# Nanobody design against the ATP synthase epsilon chain

The target is the ATP synthase epsilon chain from Alphaproteobacteria.

Target sequence: MAETESIFVKILTPEKPFLVKEVSSVEVPAQNGPYLVLPRRAPAMKLLKQGVIVLTEEGKTERYLTTDGVIKIRDNGCTILVKEALNVEDVNLDEIKKRLAVFEEKENRGEPLEAPEIKKKAFLQAAVGYFEKRTVP

Starting nanobody, numbered sequentially rather than by an antibody scheme: EVKLVESGGGLVQPGGSLRLSCAASGSISSYRAMGWYRQTPGKQRDLVADINSNGITDYGDSVKGRFTISRDNTKNTVYLQMNSLKPEDTAVYYCYGYSYGGVFYWGQGTQVTVSS

The two are predicted to dock like this:
Amino acid sequence: MAETESIFVKILTPEKPFLVKEVSSVEVPAQNGPYLVLPRRAPAMKLLKQGVIVLTEEGKTERYLTTDGVIKIRDNGCTILVKEALNVEDVNLDEIKKRLAVFEEKENRGEPLEAPEIKKKAFLQAAVGYFEKRTVP
Amino acid sequence: EVKLVESGGGLVQPGGSLRLSCAASGSISSYRAMGWYRQTPGKQRDLVADINSNGITDYGDSVKGRFTISRDNTKNTVYLQMNSLKPEDTAVYYCYGYSYGGVFYWGQGTQVTVSS
Repeated sequence: MAETESIFVKILTPEKPFLVKEVSSVEVPAQNGPYLVLPRRAPAMKLLKQGVIVLTEEGKTERYLTTDGVIKIRDNGCTILVKEALNVEDVNLDEIKKRLAVFEEKENRGEPLEAPEIKKKAFLQAAVGYFEKRTVP
Repeated sequence: EVKLVESGGGLVQPGGSLRLSCAASGSISSYRAMGWYRQTPGKQRDLVADINSNGITDYGDSVKGRFTISRDNTKNTVYLQMNSLKPEDTAVYYCYGYSYGGVFYWGQGTQVTVSS
């Protein structure tokens, strides 16, 4: 076949579009395990767990850590709706640890974290864990 | 080198059945997904069915409930059981494999014709 197979992917957060691009595949952390989105799928909507979304083009992969969310599949594309996403290859570990320290200081003062703060802390802890696992010899 | 070999196409009456096979020359564990697309003259290729490395299947809307995809890892072969065939299922059926490197590999296609 002469034509390249691709799908159009959008990752959206409430504040702004995080990513819009064309790729060969998108793998998402669906509730029943990793789910691979390939060209021209039937329309679907699936719930996503917190985890890593993997975008693949010929010869390249890109990895994004996201919160739980939803994926909508239609029209040879997909839209991924999450509260937060970060590119695991561009993460500054020191900056993430500084963000975590804000929650730790609040806890040290005896102030309980609210539900959104608990989720944010867990997401940042997952980011640290992912980065440190990647860099361990 | 990657090679996909299709078999099982042919002429069948409406309501009949066919089983397509696609044998891979390497381990099918090297594919993230394997399956079938079909093409009719003047139209784009459409998903028929595929199965990923975790055993999760996907189907085109027009074939759900009538077609079943399966794989045999020991024979490196993917099967498409097509039941209750209709004239609109007439097409060239292409086997495909999608690698972890993001590359699609295609078979040569096999004709399925459903006609009275």

All structures and binding effects described here are computed predictions, not experimental measurements.

## CDR1 and the strand bearing target Glu27

Arg32Thr sharply reduces predicted binding relative to the starting design, which remains the incumbent, or best design so far. The binder's Arg32 forms a salt bridge with target Glu27, hydrogen bonds to target Ser25 and Thr56, and lies against target Leu36. The variant has no reliable pose, probably because threonine lacks both the charge and the reach for these contacts.

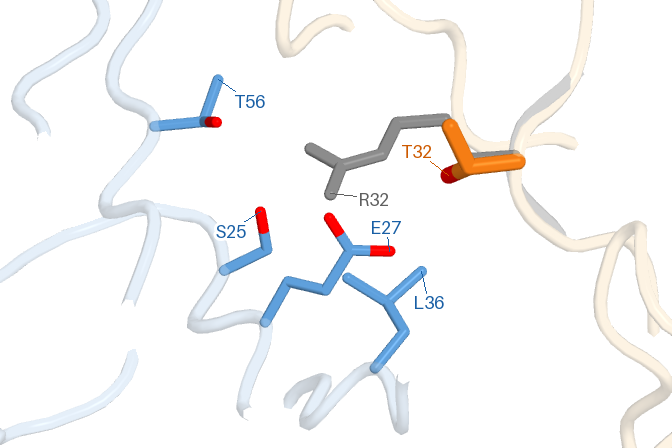
Arg32Thr overlaid on the earlier pose near target Ser25, Glu27, Leu36 and Thr56, with the old side chain gray, the new one orange and target residues blue. These views use one predicted model apiece and draw its polar contacts as dashes; only those that persist from model to model count as bonds in the text.

## CDR2 and CDR3 around target Leu38 and Arg41

Tyr96Ser+Phe104Asp is predicted to be strongly deleterious. Both original CDR3 rings rest on target Leu38, and Phe104 also meets target Glu5 and Pro39. No dependable complex emerges. Lost nonpolar surface and a new carboxylate beside the target's glutamate are both plausible causes.

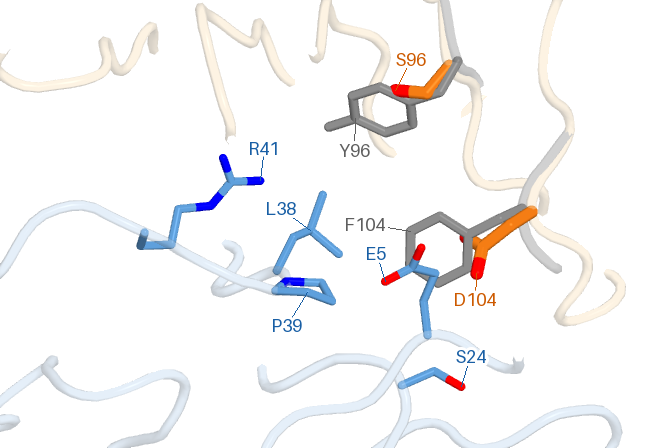
Tyr96Ser+Phe104Asp superposed on the earlier pose, with target Glu5, Leu38 and Pro39.

Asp50Glu+Tyr59Phe+Gly102Pro comes out far behind in the prediction, with its placement uncertain. In the incumbent, Asp50 forms a salt bridge with target Arg41, while Tyr59 grazes target Ala42 and Gly102 grazes target Ser24, Thr56 and Glu58. A longer acid might fit poorly, or proline might distort CDR3, but the effects cannot be separated.

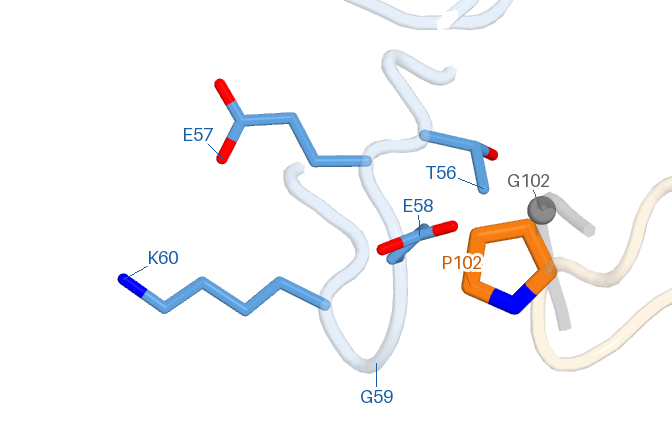
Gly102Pro overlaid on the earlier pose beside target Thr56, Glu58 and Gly59.

Asp58Glu+Tyr98Phe is expected to be a much weaker binder. Asp58 in CDR2 hydrogen bonds to target Tyr35 and pairs with target Arg41. Tyr98 in CDR3 covers target Ser24, Ser25, Leu36 and Leu38, and hydrogen bonds to that Ser25. The variant cannot be placed reliably, so one added methylene, one missing hydroxyl, or both may be enough to upset the fit.

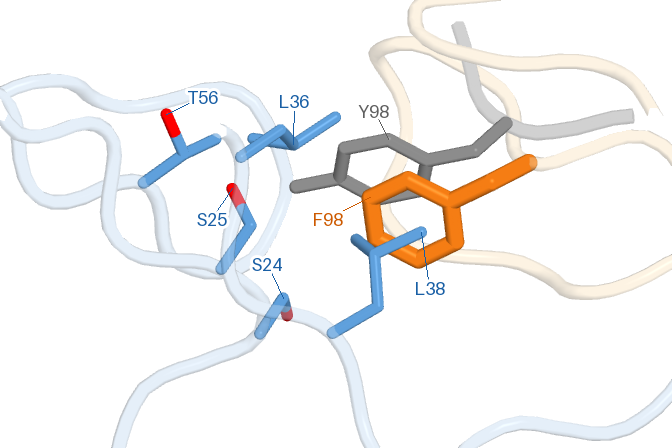
Tyr98Phe with target Ser24, Ser25, Leu36 and Leu38.

Tyr96Met improves predicted binding and becomes the incumbent. Methionine only brushes target Leu38, where tyrosine packed against it. Elsewhere, binder Arg45 gains a salt bridge with target Glu3, and binder Phe104 gains a backbone hydrogen bond to that glutamate and contact with target Ser24. Binder Arg32 loses its bond to target Ser25. The gain seems indirect, with a slimmer, flexible side chain perhaps letting its neighbors settle.

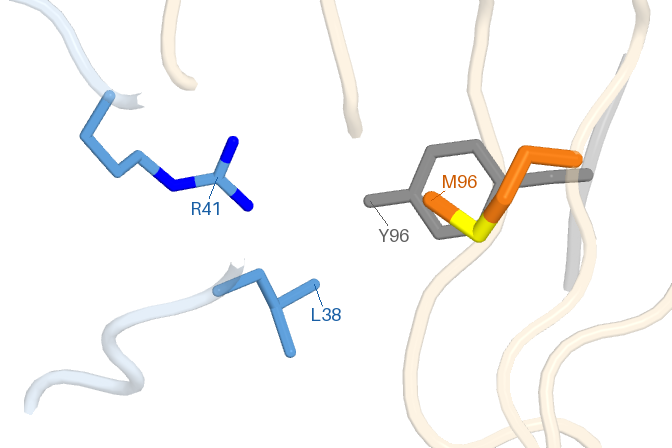
Tyr96Met beside target Leu38 and Arg41.

With Ile56Leu+Asp58Arg, predicted binding falls steeply and no trustworthy pose remains. Ile56 only skims target Pro34, whereas Asp58 engages target Tyr35 and Arg41. Charge reversal is the likelier cause, since it puts arginine opposite arginine.

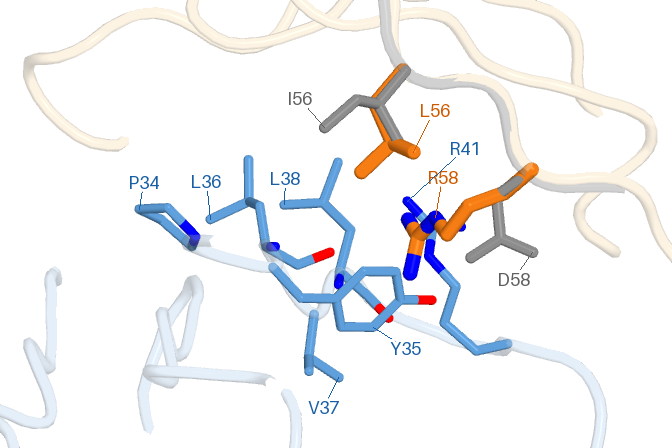
Ile56Leu+Asp58Arg superposed on the earlier pose near target Pro34, Tyr35 and Arg41.

## CDR3 along target Glu5, Ser24 and Gly59

Gly101Ala is predicted to be neutral and is not carried forward. Either residue makes a backbone-to-backbone hydrogen bond with target Gly59, which the added methyl group apparently leaves undisturbed.

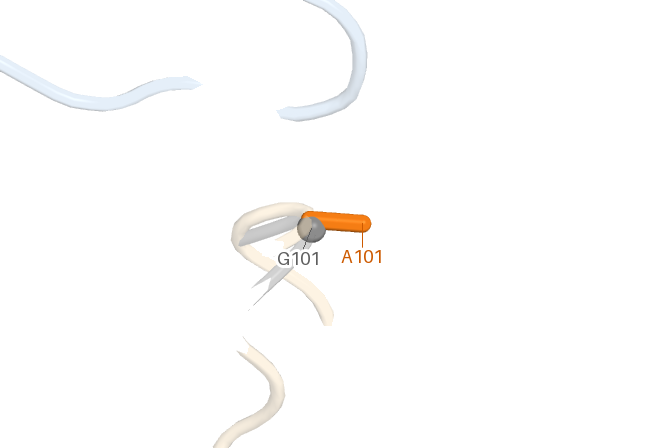
Gly101Ala, with no target residue close enough to be drawn.

Tyr98Arg+Tyr105Trp greatly reduces predicted binding, leaving the complex poorly defined. Arginine puts a charge where the Tyr98 ring covered target Leu36 and Leu38, and tryptophan enlarges a side chain resting on target Ala2. The former looks more disruptive, although neither is tested alone.

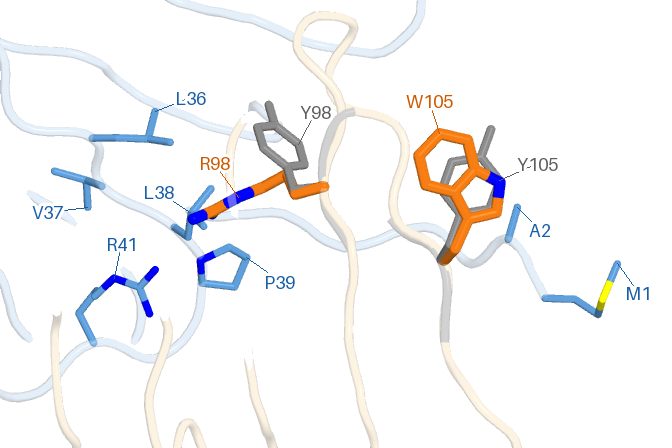
Tyr98Arg+Tyr105Trp overlaid on the earlier pose, with target Ala2, Leu36 and Leu38.

Phe104Ile is expected to bind far more weakly. The incumbent's ring sits among target Glu5, Ser24, Leu38 and Pro39, with its backbone bonded to target Glu3. Isoleucine yields no convincing pose. Hydrophobicity alone seems insufficient, as a short, branched side chain cannot reproduce a broad, flat face.

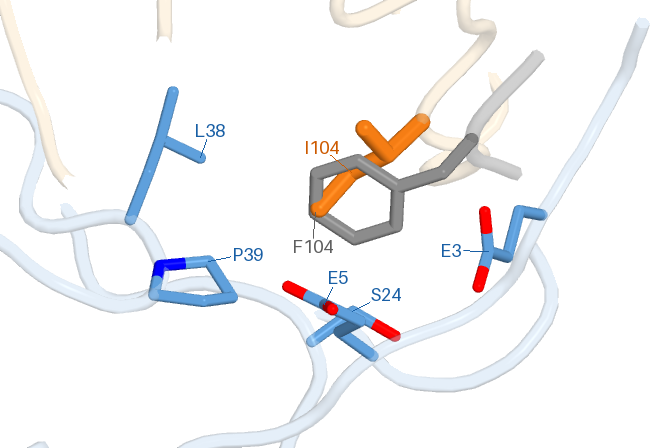
Phe104Ile among target Glu3, Glu5, Ser24, Leu38 and Pro39.

Tyr98Thr also falls far behind in the prediction and has no settled position on the target. Threonine retains a hydroxyl, but is probably too short to reach target Ser25 or cover the neighboring leucines. This single mutation shows that the predicted interface depends on position 98.

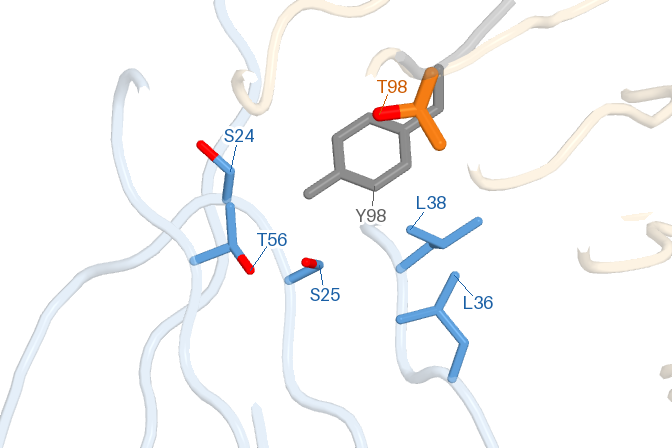
Tyr98Thr near target Ser24, Ser25, Leu36 and Leu38.

For Gly101Tyr+Phe104Ser, the predicted effect is severely deleterious, and the binding mode is unresolved. Serine removes the ring that meets target Glu5, Ser24, Leu38 and Pro39, which could be explanation enough. Tyrosine's effect on the backbone bond to target Gly59 is unknown.

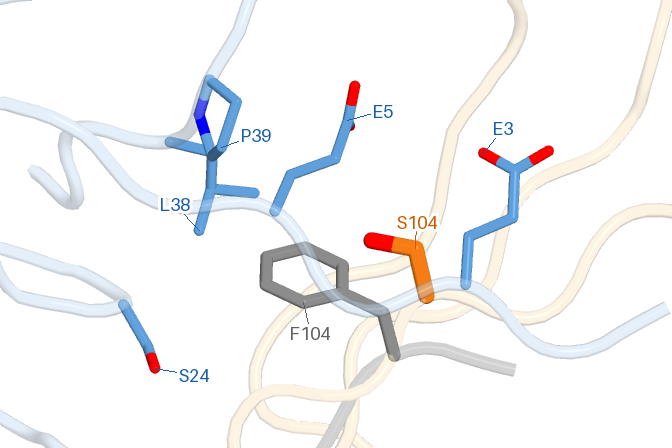
Phe104Ser with target Glu5, Ser24, Leu38 and Pro39.

Ile56Asn+Phe104Tyr comes out ahead in the prediction and is the new incumbent, retaining Met96. Asn56, like isoleucine, has only glancing contact with target Pro34. Tyr104 keeps the backbone bond to target Glu3 and the packing on target Glu5, Ser24 and Pro39, and adds a hydrogen bond to the backbone of that serine. It no longer packs on target Leu38, and binder Tyr98 loses target Leu36. The new bond may help, but the credit belongs to the pair of mutations.

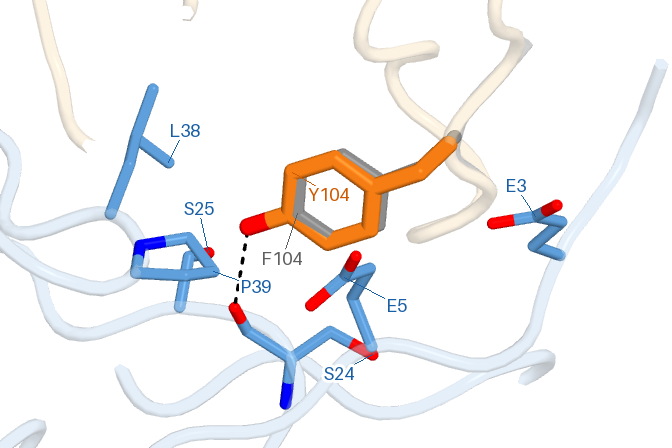
Phe104Tyr among target Glu3, Glu5, Ser24 and Pro39.

Tyr104Leu causes a large drop in predicted binding, and no credible pose is found. Leucine has neither the ring that meets target Glu5 and Pro39 nor a hydroxyl for the target's Ser24 backbone. Together with the isoleucine result, this suggests a need for aromatic shape.

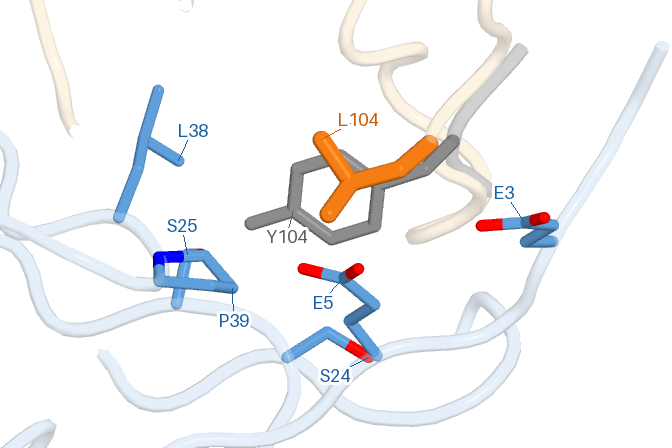
Tyr104Leu near target Glu5, Ser24 and Pro39.

Asp50Asn+Tyr104Phe+Tyr105Arg is expected to be a stronger binder and takes over as incumbent, keeping Asn56 and Met96. Position 50 trades its salt bridge with target Arg41 for packing on target Leu38. Phe104 still meets target Glu5, Ser24 and Pro39, but the hydrogen bonds to the backbones of target Glu3 and Ser24 are gone. Arg105 gives up contact with target Ala2 and finds no stable partner.

Binder Leu47 meanwhile gains a backbone bond with target Arg40. Binder Asp58 stops packing on target Arg41, and binder Trp106 loses a backbone bond with target Met1. These contacts do not readily explain the gain, though they show that both the Asp50 salt bridge and the Tyr104 hydroxyl are dispensable in this combination.

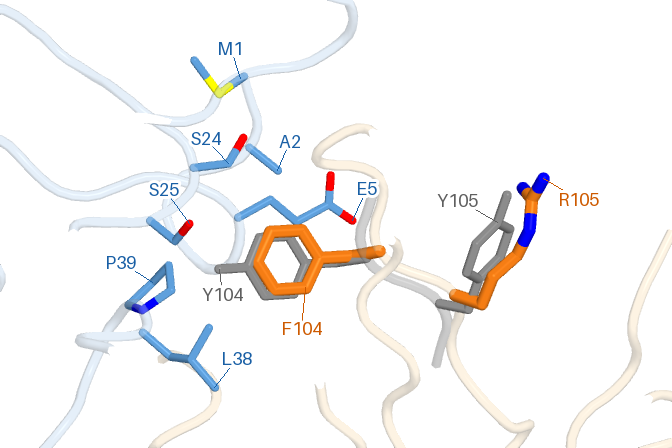
Tyr104Phe+Tyr105Arg with target Ala2, Glu5, Ser24 and Pro39.

## The rim near target Gly59 and Pro34

Gly102Asp reduces predicted binding. The glycine hydrogen bonds to target Ser24 through its backbone. Aspartate also bonds to that serine, packs on target Thr56 and Glu57, and bonds to the backbones of target Glu58 and Gly59. However, binder Gly101 loses its bond with target Gly59, binder Val103 leaves target Glu58, and binder Asp61 leaves target Ala42. The new contacts may not repay a disturbed loop and an acid placed beside glutamates.

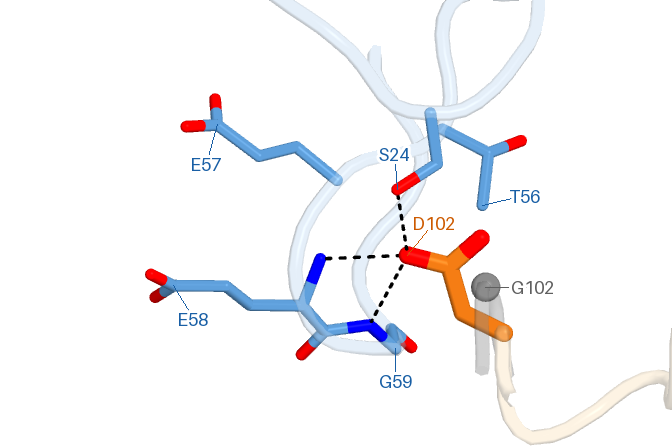
Gly102Asp against target Ser24, Thr56, Glu57, Glu58 and Gly59.

Asn56Ser leaves predicted binding essentially unchanged, so Asn56 stays. The faint contact with target Pro34 disappears, as does binder Asp61's packing on target Ala42. Neither appears to contribute much.

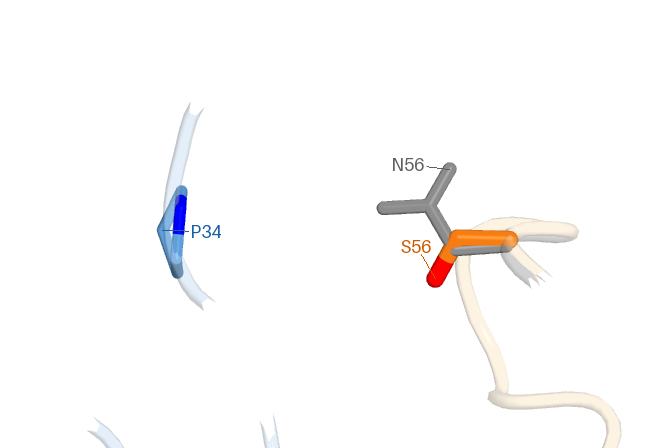
Asn56Ser near target Pro34.

Asp58Thr+Gly101Ala is predicted to be highly deleterious and gives no reliable complex. Threonine cannot form the salt bridge with target Arg41 and may also disturb the hydrogen bond and packing with target Tyr35. Because Gly101Ala was neutral in an earlier incumbent, the loss of Asp58 is the probable cause.

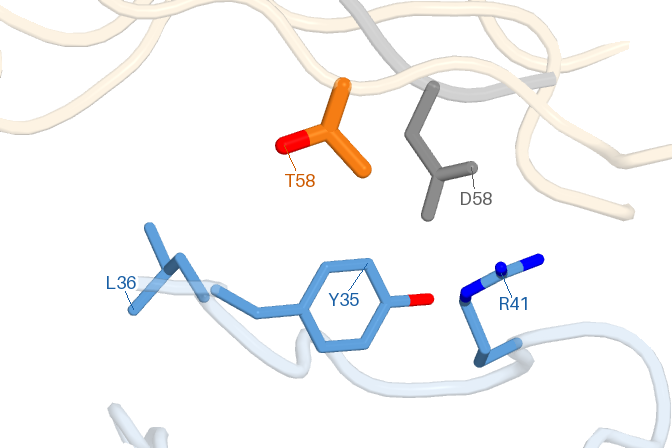
Asp58Thr with target Tyr35, Leu36 and Arg41.

Gly101Lys+Gly102Ser comes out behind in the prediction and is not kept. Lys101 preserves the backbone bond to target Gly59 but gains no salt bridge. Ser102 bonds to the target's Gly59 backbone in place of glycine's bond to target Ser24. Binder Val103 loses target Glu58, and binder Phe104 loses target Ser24. As with aspartate, a side chain at position 102 may shift the loop, although the lysine could also contribute.

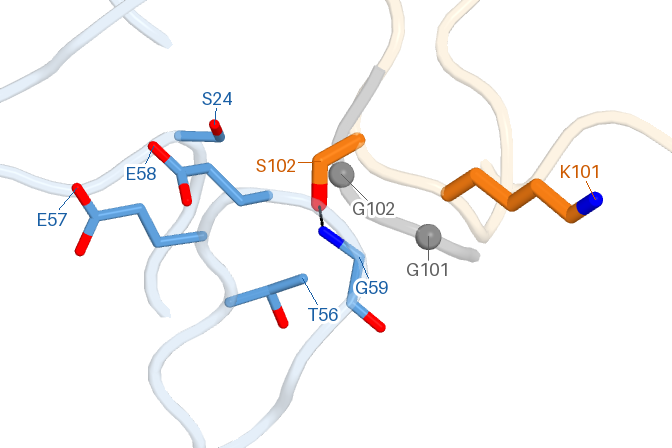
Gly101Lys+Gly102Ser near target Ser24, Glu57, Glu58 and Gly59.

## What the target asks of a binder

The best design overall is Asp50Asn+Ile56Asn+Tyr96Met+Tyr105Arg. It has a confidently modelled interface and is predicted to bind much better than the starting nanobody.

Final sequence: EVKLVESGGGLVQPGGSLRLSCAASGSISSYRAMGWYRQTPGKQRDLVANINSNGNTDYGDSVKGRFTISRDNTKNTVYLQMNSLKPEDTAVYYCMGYSYGGVFRWGQGTQVTVSS

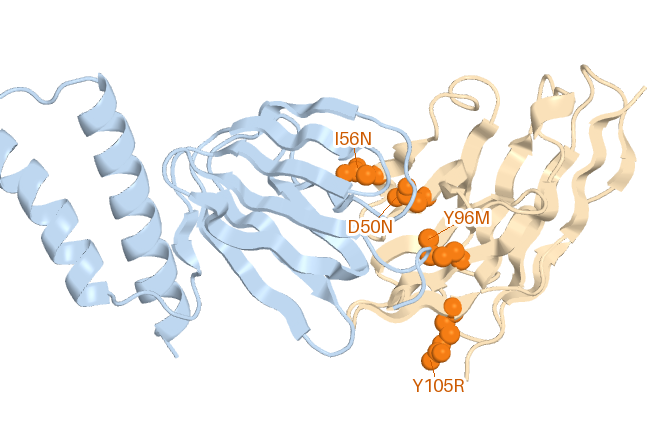
The final complex, with the target pale blue, the binder pale orange and side chains that differ from the start shown as orange spheres.

The predictions favor a long, positive side chain at binder position 32, where arginine reaches target Glu27. They favor tyrosine at 98, over target Ser24, Ser25 and Leu38, and an aromatic ring at 104, against target Glu5, Ser24 and Pro39. Aspartate at 58 appears to suit target Tyr35 and Arg41, although it was only replaced alongside other mutations.

The binder's framework also carries part of the modelled interface. Gln44, Asp46 and Leu47 engage target Arg40, while Tyr37, Arg45 and Trp106 pack on target Thr4. These positions were not varied.

Around these contacts, the predictions prefer methionine to tyrosine at binder position 96 and favor keeping glycine at 102. Positions 56 and 101 tolerate modest changes, while Asn50 and Arg105 are supported only in combination. They argue against shortening Arg32 or Tyr98, putting an aliphatic or small polar residue at 104, removing or reversing the charge at 58, and adding contacts at 102 at the expense of those the loop already makes.